# Designing a nanobody against an Arthrobacter helix-turn-helix transcriptional regulator

The target is a helix-turn-helix transcriptional regulator from Arthrobacter.

Target sequence: MNENETPQKPAAVKVLTRSEVASILGIAPKTLANWHSTGIGPPAMRLHGLVRYDEADFIAWYKACKAAS

Starting nanobody and first reference, numbered sequentially: DVQLVESGGGLVQAGGSLRVSCAASGRISSIKYIGWFRQAPGKEREFVAAIRWSSGSTYYADSVKGRFTISRDSAKNTVYLQMNSLKPEDTAVYYCAAAELGSPLALHYYELFDYWGQGTQVTVSS

In silico complex, binder last:
Amino acid sequence: MNENETPQKPAAVKVLTRSEVASILGIAPKTLANWHSTGIGPPAMRLHGLVRYDEADFIAWYKACKAAS
Amino acid sequence: DVQLVESGGGLVQAGGSLRVSCAASGRISSIKYIGWFRQAPGKEREFVAAIRWSSGSTYYADSVKGRFTISRDSAKNTVYLQMNSLKPEDTAVYYCAAAELGSPLALHYYELFDYWGQGTQVTVSS
């Protein structure tokens, strides 16, 4: 805890890996990859050819899925 | 669909103890975790403790380990949080919450919990 810090920098954008998102959802990473390739599932981005998930976007996606069910 | 009702909050002196309860009703079969979050004024809800309903496995935030104990009574569908060695920093509204997601990683994301109780105030005076 940094009690003496000057005004804090903006929070770093948190990104999740495919494995992390799959673990949170309780599914295989291959299932999540298939969702991505078919245009469904959490919004994803490519960073240097790797698939990543913005944490806030992933949470919003999950909430939207629950509301629709 | 699932209802959670907290009870047992109140005012207690620093160093004291308090137990809060959460009675769950409705479609409990879909629930993987029941646990507790807390929210102090001006702060975001933070994870306190949870129990995995199928196994009884328990999970705690580092700030409460060794002081708080979560338990359940499966026959009553009730979860308890025993809070010992209370500090003024523990002052918060304590919320019972339930999650359908079964991953322990989800416990750190209050937004991923599906059902919430009304909250019960715990105030620890110095």
């Amino acid at each position: 805890m940094n009690e003496n810090e000057t005004p804090q920098k903006p929070a770093a954008v948190k990104v999740l890996t495919r494995s992390e998102v799959a673990s949170i959802l309780g599914i295989a990473p291959k299932t999540l990859a298939n969702w991505h390739s078919t245009g469904i599932g959490p919004p994803a981005m490519r960073l240097h050819g790797l698939v990543r998930y913005d944490e806030a976007d992933f949470i919003a996606w999950y909430k939207a899925c629950k509301a629709a069910s | 669909d699932v209802q959670l009702v907290e009870s047992g909050g109140g005012l207690v002196q620093a160093g004291g103890s308090l137990r809060v309860s959460c009675a769950a009703s409705g479609r409990i079969s879909s629930i993987k975790y029941i646990g507790w979050f807390r929210q102090a004024p001006g702060k975001e809800r933070e994870f306190v403790a949870a129990i995995r309903w199928s196994s009884g496995s328990t999970y705690y935030a580092d700030s409460v380990k060794g002081r708080f104990t979560i338990s359940r009574d499966s026959a009553k569908n009730t979860v308890y949080l025993q809070m010992n060695s209370l500090k003024p920093e523990d002052t918060a509204v304590y919320y019972c919450a339930a999650a359908e997601l079964g991953s322990p990683l989800a416990l750190h994301y209050y937004e991923l919990f599906d059902y919430w109780g009304q909250g019960t105030q715990v105030t620890v005076s110095s």

Every structure here, and every gain, loss or lack of change, is a computed estimate rather than a measurement.

## Mutant 1

What happens when the binder has Arg52 to Asn and Gly56 to Gln in CDR2, plus Ser103 to Asp in CDR3?

Predicted binding is essentially unchanged, so the reference stays. Neither CDR2 position holds a steady contact, before or after. Ser103 hydrogen-bonds to the backbone of target Ser23 and rests against target Ile24. Asp103 also bonds to Ser23 and lies against both residues, while binder Leu105 gains contact with target Glu20.

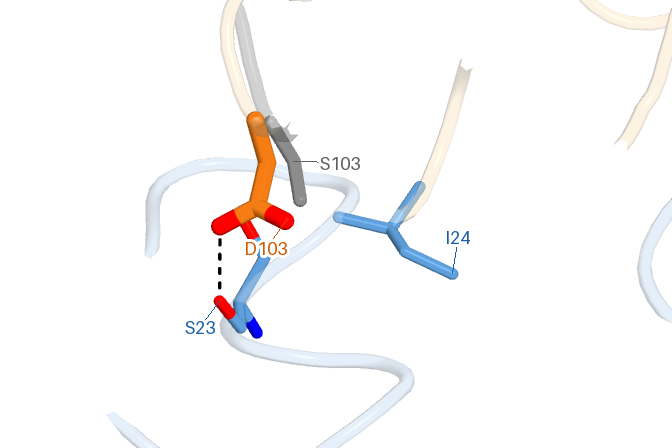
Ser103 to Asp beside target Ser23 and Ile24, with the old side chain gray, the new one orange and target residues blue. Each close-up shows one of several predicted models, with close polar atoms joined by dashes; the discussion ignores those that don't recur across predictions.

## Mutant 2

How does the binder fare with Glu111 to Ile, Leu112 to Ala and Asp114 to Glu in CDR3?

These mutations are expected to hurt, and no reliable pose emerges. In the reference, Glu111 lies against target Ile59 and Lys63, and Leu112 against target Tyr62. Asp114 hydrogen-bonds to that tyrosine and forms a salt bridge with target Lys66. Alanine offers less hydrophobic surface and glutamate may overshoot Asp114's partners, but neither effect is isolated.

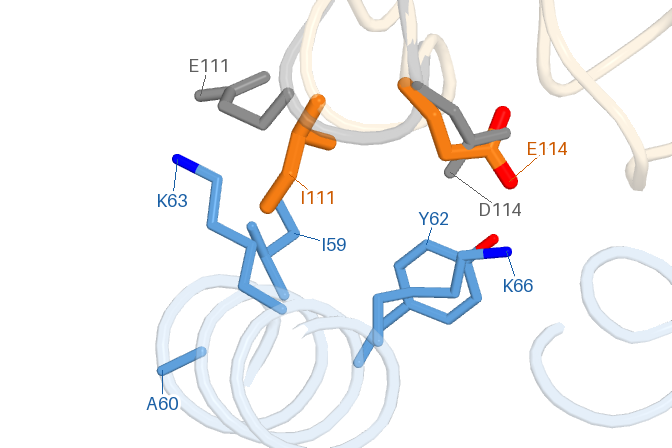
Glu111 to Ile and Asp114 to Glu, overlaid on the reference pose near target Ile59, Tyr62, Lys63 and Lys66.

## Mutant 3

What comes of combining Ser103 to Asp, Ala106 to Val and Tyr110 to Trp in CDR3?

Predicted binding is greatly improved, and this mutant becomes the reference. Asp103 again bonds to target Ser23 and rests on Ser23 and Ile24. Val106 grazes Ile24, where alanine had no steady contact, and position 110 stays uninvolved. Binder Leu105 and Leu112 gain target Glu20 and Ile59 respectively, while binder Leu101 loses target Leu25.

Asp103 brought no net gain in mutant 1, so Val106, Trp110 or the combination may be responsible, perhaps by shaping the loop.

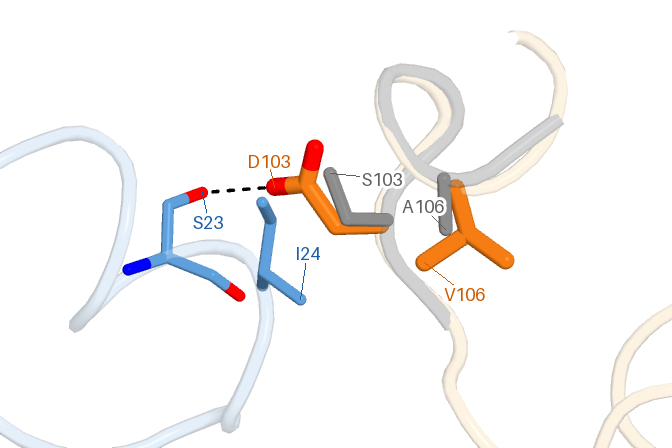
Ser103 to Asp and Ala106 to Val near target Ser23 and Ile24.

## Mutant 4

What is the effect of Tyr59 to Asn in CDR2, with Leu105 to Asp and Asp114 to Ile in CDR3?

The set is predicted to be severely damaging, leaving the binder's placement uncertain. Binder Tyr59 has no steady contact in the reference, but Leu105 sits against target Glu20 and Ile24. Aspartate there would put a negative charge beside an acid and a hydrophobic side chain. Isoleucine at 114 cannot supply the polar bonds to target Tyr62 and Lys66. Either could explain the loss.

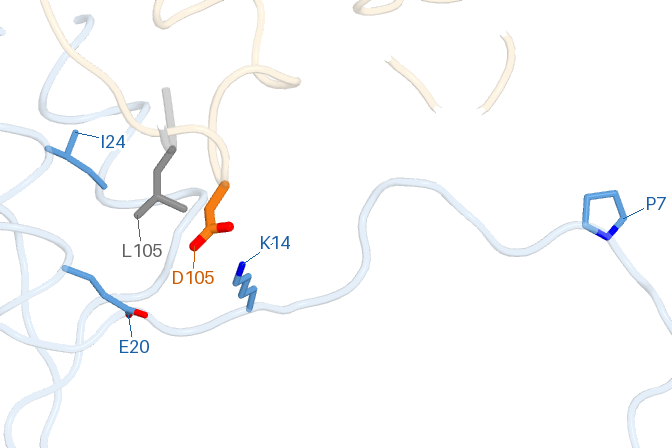
Leu105 to Asp with target Pro7, Lys14, Glu20 and Ile24.

## Mutant 5

How do Glu111 to Ser and Asp114 to Arg affect the binder's CDR3?

Predicted binding is sharply reduced, with no dependable model of the complex. Serine has less length than Glu111 to lay against target Ile59 and Lys63. Arginine reverses the charge that paired with target Lys66, so repulsion is plausible, although the mutations are not tested apart.

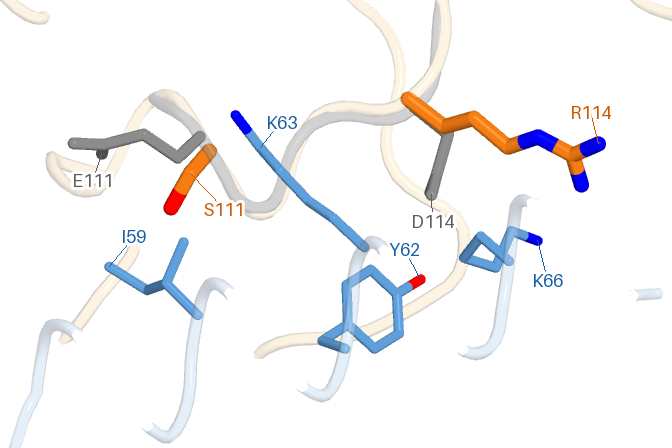
Glu111 to Ser and Asp114 to Arg, overlaid on the reference pose near target Ile59, Tyr62, Lys63 and Lys66.

## Mutant 6

What follows from Glu100 to His, Leu101 to Tyr and Pro104 to Ser in CDR3?

This mutant is far inferior by the score and finds no convincing pose. Histidine lacks the negative charge behind Glu100's salt bridge with target Lys66. Tyrosine may be too bulky where Leu101 meets target Tyr62. Pro104 has no steady contact in the reference, but replacing its rigid ring could loosen the loop.

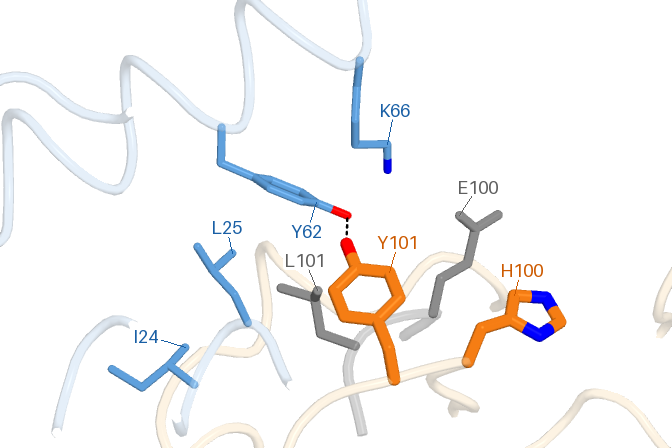
Leu101 to Tyr and Glu100 to His with target Ile24, Leu25, Tyr62 and Lys66.

## Mutant 7

What if CDR3 carries Glu100 to Arg, Pro104 to Val and Leu105 to Tyr?

The combination is expected to hurt badly, and the modelled placement is unreliable. Arginine would face target Lys66 with a like charge in place of a salt bridge. Tyrosine may crowd Leu105's site against target Glu20 and Ile24, and the proline's constraint is again gone. Their separate costs are unknown.

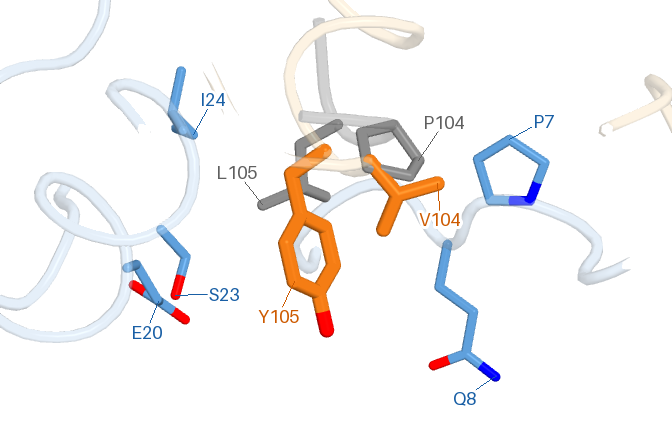
Leu105 to Tyr and Pro104 to Val with target Pro7, Glu20, Ser23 and Ile24.

## Mutant 8

How does CDR3 respond to Pro104 to Leu and Leu112 to Ile?

Predicted binding is strongly reduced. In the reference, Leu112 nestles against target Phe58, Ile59 and Tyr62. Isoleucine, which branches closer to the backbone, no longer reaches Phe58. Leu104 gains contact with target Pro7, and binder Ser57 and Tyr59 meet target Glu3, but these additions do not compensate. A poorer fit at 112 or the missing proline could be the cause.

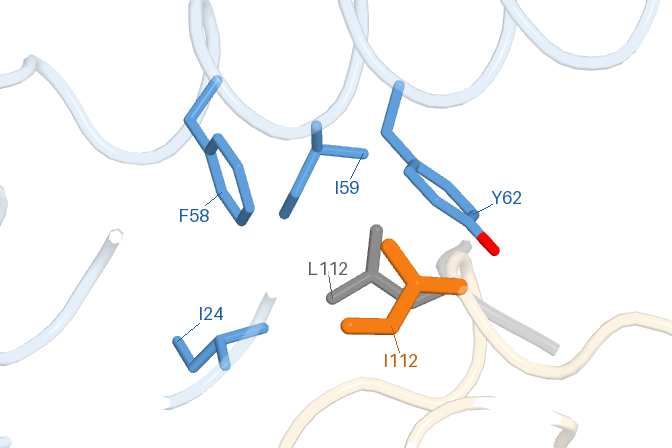
Leu112 to Ile with target Ile24, Phe58, Ile59 and Tyr62.

## Mutant 9

What do Leu107 to Phe and His108 to Leu do in CDR3?

The pair is predicted to be advantageous and is carried forward in a new reference. His108 hydrogen-bonds to the backbone of target Pro7 and touches Gln8. Leu108 gives up that bond and lies along Pro7, Gln8 and Lys9. Phe107 brushes target Thr6 and Pro7, where leucine had no steady contact.

The framework also joins in: binder Phe47 and the backbone of Tyr60 engage target Thr6, and binder Asp62 bonds to target Gln8. Broader contact with this N-terminal loop probably explains the gain.

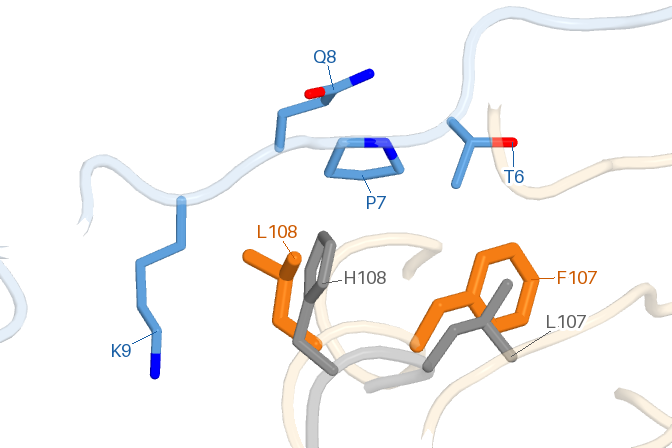
His108 to Leu and Leu107 to Phe beside target Thr6, Pro7, Gln8 and Lys9.

## Mutant 10

What results from Gly56 to Asp in CDR2 and Glu100 to Lys in CDR3?

Predicted binding is reduced. The salt bridge from Glu100 to target Lys66 disappears, and Lys100 finds no lasting partner. Asp56 adds only a faint touch on target Asn2. The charge reversal is the likelier cause, consistent with the losses in mutants carrying histidine or arginine at 100.

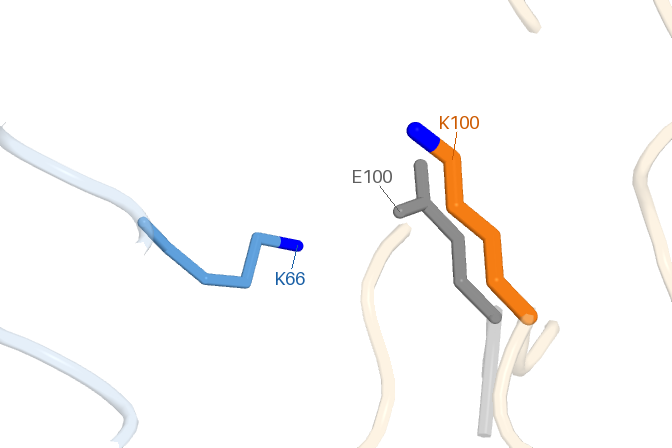
Glu100 to Lys near target Lys66.

## Mutant 11

How do Leu101 to Gln, Leu105 to Ile and Val106 to Tyr play out in CDR3?

They are predicted to be very damaging, and no trustworthy pose remains. In the current reference, Leu101 contacts target Ile24, Leu25 and Tyr62, a largely hydrophobic patch that should suit glutamine poorly. Leu105 fits among target Pro7, Glu20 and Ile24, while Val106 just reaches Ile24. Altered branching at 105 or extra bulk at 106 could also disturb this cluster.

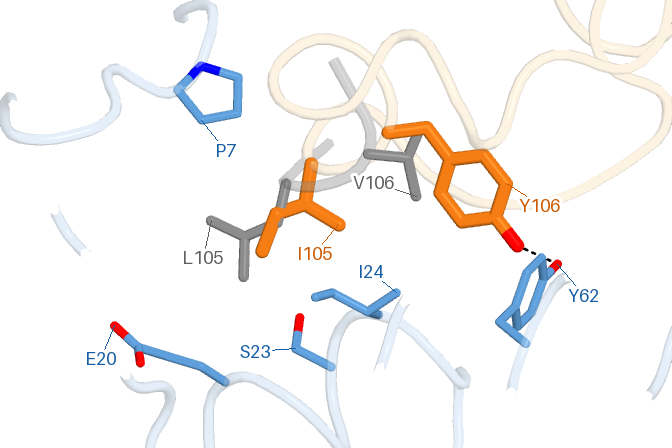
Leu105 to Ile and Val106 to Tyr with target Pro7, Glu20, Ser23, Ile24 and Tyr62.

## Mutant 12

What happens with Leu108 to Asp and Tyr109 to Asn in CDR3?

This mutant is markedly inferior by the score, and its pose shifts. Asp108 trades leucine's contacts with target Pro7, Gln8 and Lys9 for a salt bridge to target Lys14, but sits near the like-charged target Glu55. Asn109 keeps tyrosine's hydrogen bond to Glu55 and contact with target Ile59, yet loses target Leu16.

New backbone bonds form to target Ile24 and Lys14, while the binder lets go of target Asn4 and Thr6. The new polar contacts apparently cannot replace the lost packing.

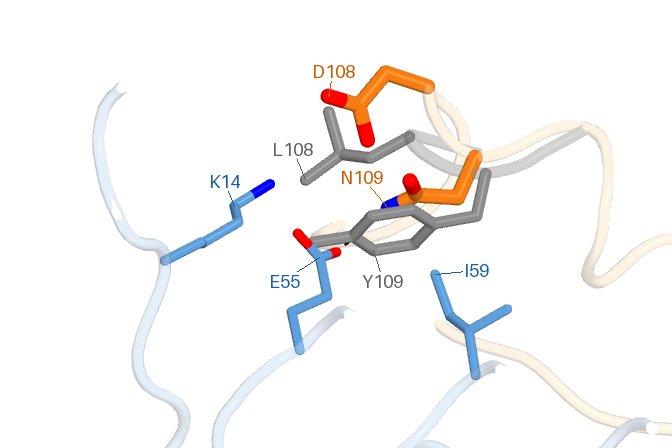
Tyr109 to Asn and Leu108 to Asp near target Lys14, Glu55 and Ile59.

## Mutant 13

What is the outcome of Ile31 to Thr in CDR1 and Tyr109 to Ile in CDR3?

These mutations are expected to help, and the mutant becomes the reference. Ile109 keeps tyrosine's packing against target Leu16, Glu55 and Ile59 without the hydrogen bond to Glu55. Binder Asp62 and Glu111 also lose their contacts with target Gln8 and Lys63, respectively.

Together with mutant 12, this suggests that hydrophobic fit matters more at 109 than the hydrogen bond. Position 31 makes no steady contact either way, though an indirect contribution remains possible.

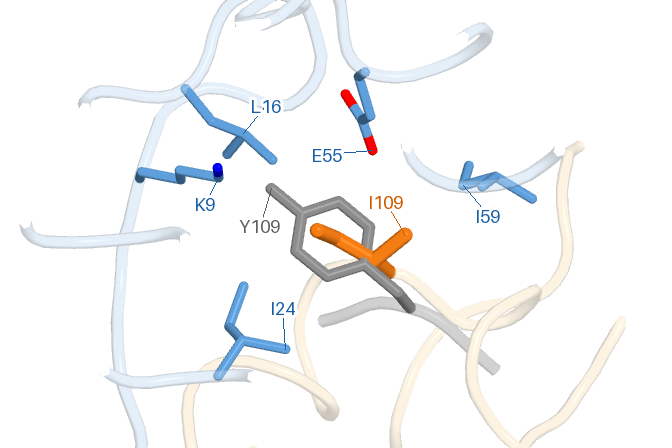
Tyr109 to Ile with target Leu16, Glu55 and Ile59.

## Mutant 14

How does the binder take Ile28 to Thr in CDR1 and Ser55 to Gly in CDR2?

Both are predicted to be tolerated, with too little change to replace the reference. Neither position engages the target steadily, before or after. Binder Ser57 and Asp62 gain hydrogen bonds to target Asn4 and Gln8, to no evident benefit.

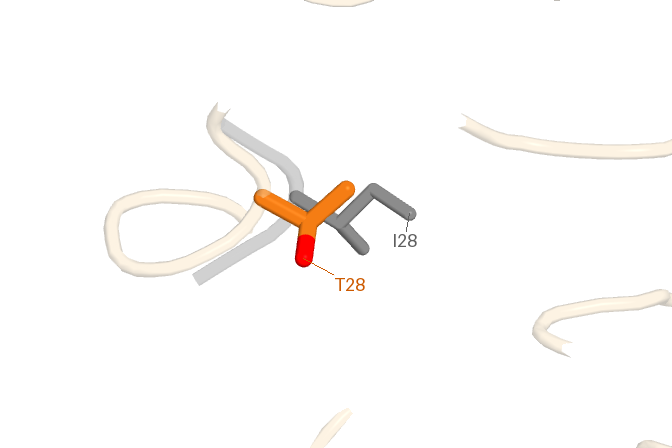
Ile28 to Thr, with no target residue close enough to draw.

## Mutant 15

What comes of Leu101 to Ile and Leu108 to Thr in CDR3?

Predicted binding is heavily reduced, and the binder moves. Ile101 retains leucine's contacts with target Ile24 and Tyr62. Thr108, however, loses target Pro7 and Lys9 and only skims Lys14. Binder Gly102 gains a backbone bond to target Ile24, while binder Ile109 slips off target Leu16. The resemblance to mutant 12 points toward the small polar residue at 108, though Ile101 may contribute.

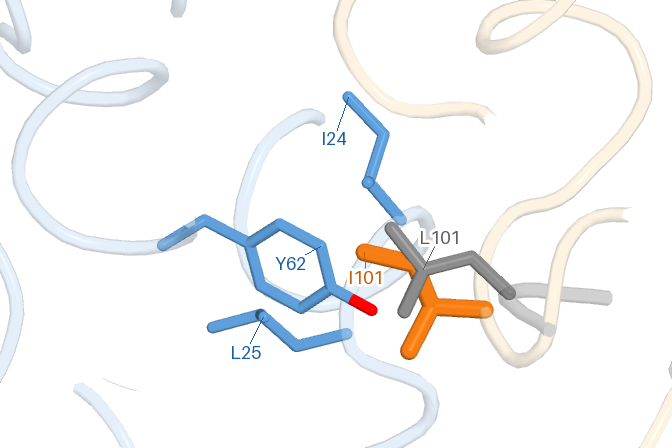
Leu101 to Ile with target Ile24, Leu25 and Tyr62.

## Mutant 16

What is the effect of Ile28 to Thr and Ile34 to Met in CDR1?

Predicted binding is about the same, and the reference is kept. Neither position has a steady target contact in either design, which probably explains the tolerance. Binder Asp62 regains its bond to target Gln8.

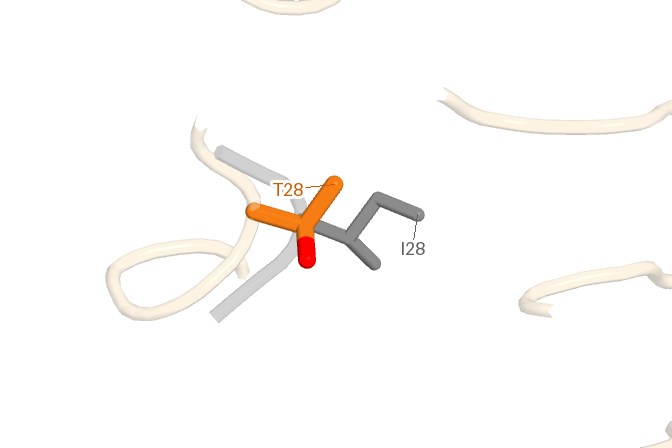
Ile28 to Thr, without any target residue near enough to show.

## Mutant 17

What if Ile34 to Met in CDR1 joins Arg52 to Asn and Ser55 to Gly in CDR2?

This mutant is level with the reference by the score and is not kept. Positions 34 and 52 remain uninvolved, and Gly55 newly grazes target Asn2. Binder Ser57 and Thr58 hydrogen-bond to target Asn4, and binder Tyr60 meets target Glu3. Contacts this near the chain's presumably flexible end seem to add little.

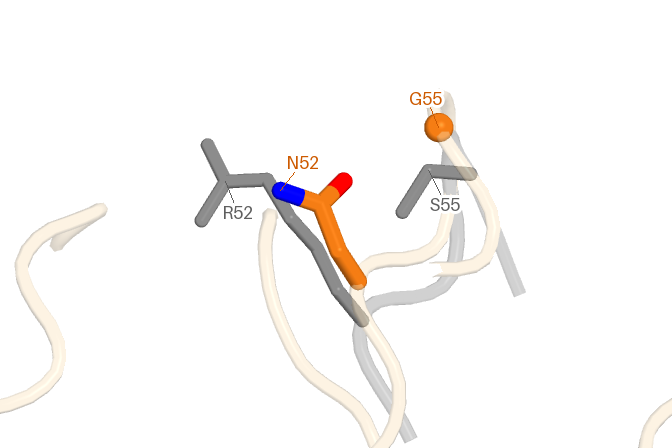
Ser55 to Gly and Arg52 to Asn, with no target residue close enough to draw.

## Mutant 18

How does the binder fare with Ile28 to Thr in CDR1 and Ser57 to Asp in CDR2?

The pair is predicted to be tolerated without a clear gain, so the reference stands. Position 28 again has no steady partner. Asp57 rests against target Asn4, where serine had no steady contact, and binder Tyr60 and Asp62 pick up target Glu3 and Gln8. These peripheral additions again appear to matter little.

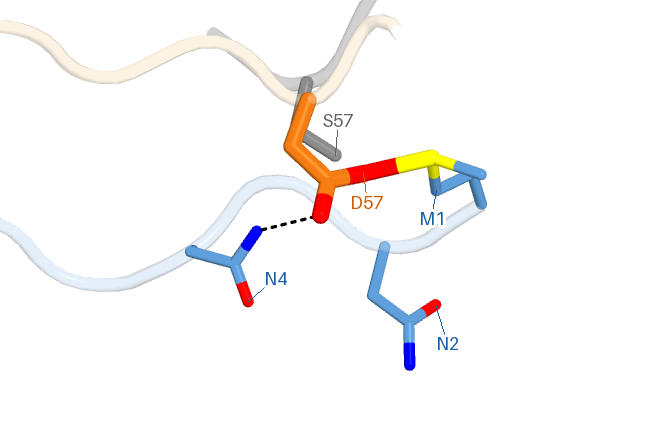
Ser57 to Asp near target Met1, Asn2 and Asn4.

## What this target wants from a binder

The best design is mutant 13, with a confidently modelled interface and predicted binding far better than the start. It carries Ile31 to Thr, Ser103 to Asp, Ala106 to Val, Leu107 to Phe, His108 to Leu, Tyr109 to Ile and Tyr110 to Trp.

Final sequence: DVQLVESGGGLVQAGGSLRVSCAASGRISSTKYIGWFRQAPGKEREFVAAIRWSSGSTYYADSVKGRFTISRDSAKNTVYLQMNSLKPEDTAVYYCAAAELGDPLVFLIWELFDYWGQGTQVTVSS

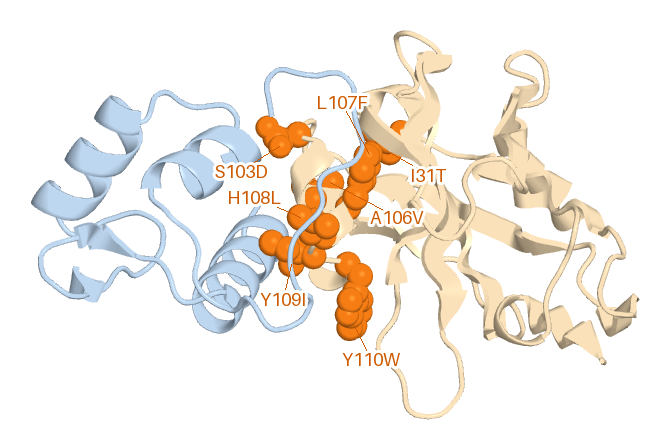
The final complex, with the target pale blue, the binder pale orange and side chains that differ from the start as orange spheres.

The predictions favor a CDR3 that lays hydrophobic side chains against the target's helices and N-terminal loop. Leu101 covers target Ile24 and Tyr62, Leu105 sits among Pro7, Glu20 and Ile24, and Leu112 meets Phe58, Ile59 and Tyr62. Ile109 fits against target Leu16, Glu55 and Ile59. Binder Pro104 and Leu108 rest on target Pro7, while framework Phe47 and Tyr60 hold target Thr6.

They also favor acids at binder positions 100 and 114, facing target Lys66, with Asp114 additionally bonding to target Tyr62. Binder Asp103 bonds to target Ser23. Binder Glu111 lies against target Ile59, though close to the like charge of target Glu55.

Since every mutant combines mutations, individual preferences are inferences. The predictions argue against positive charges at 100 or 114, small polar residues at 108 and replacing Pro104. Even conservative swaps of Leu101, Leu105, Leu112 or Asp114 appear only in mutants that lose ground. Mutations confined to CDR1 and CDR2, and extra contacts at the target's N-terminal tip, offer little predicted benefit.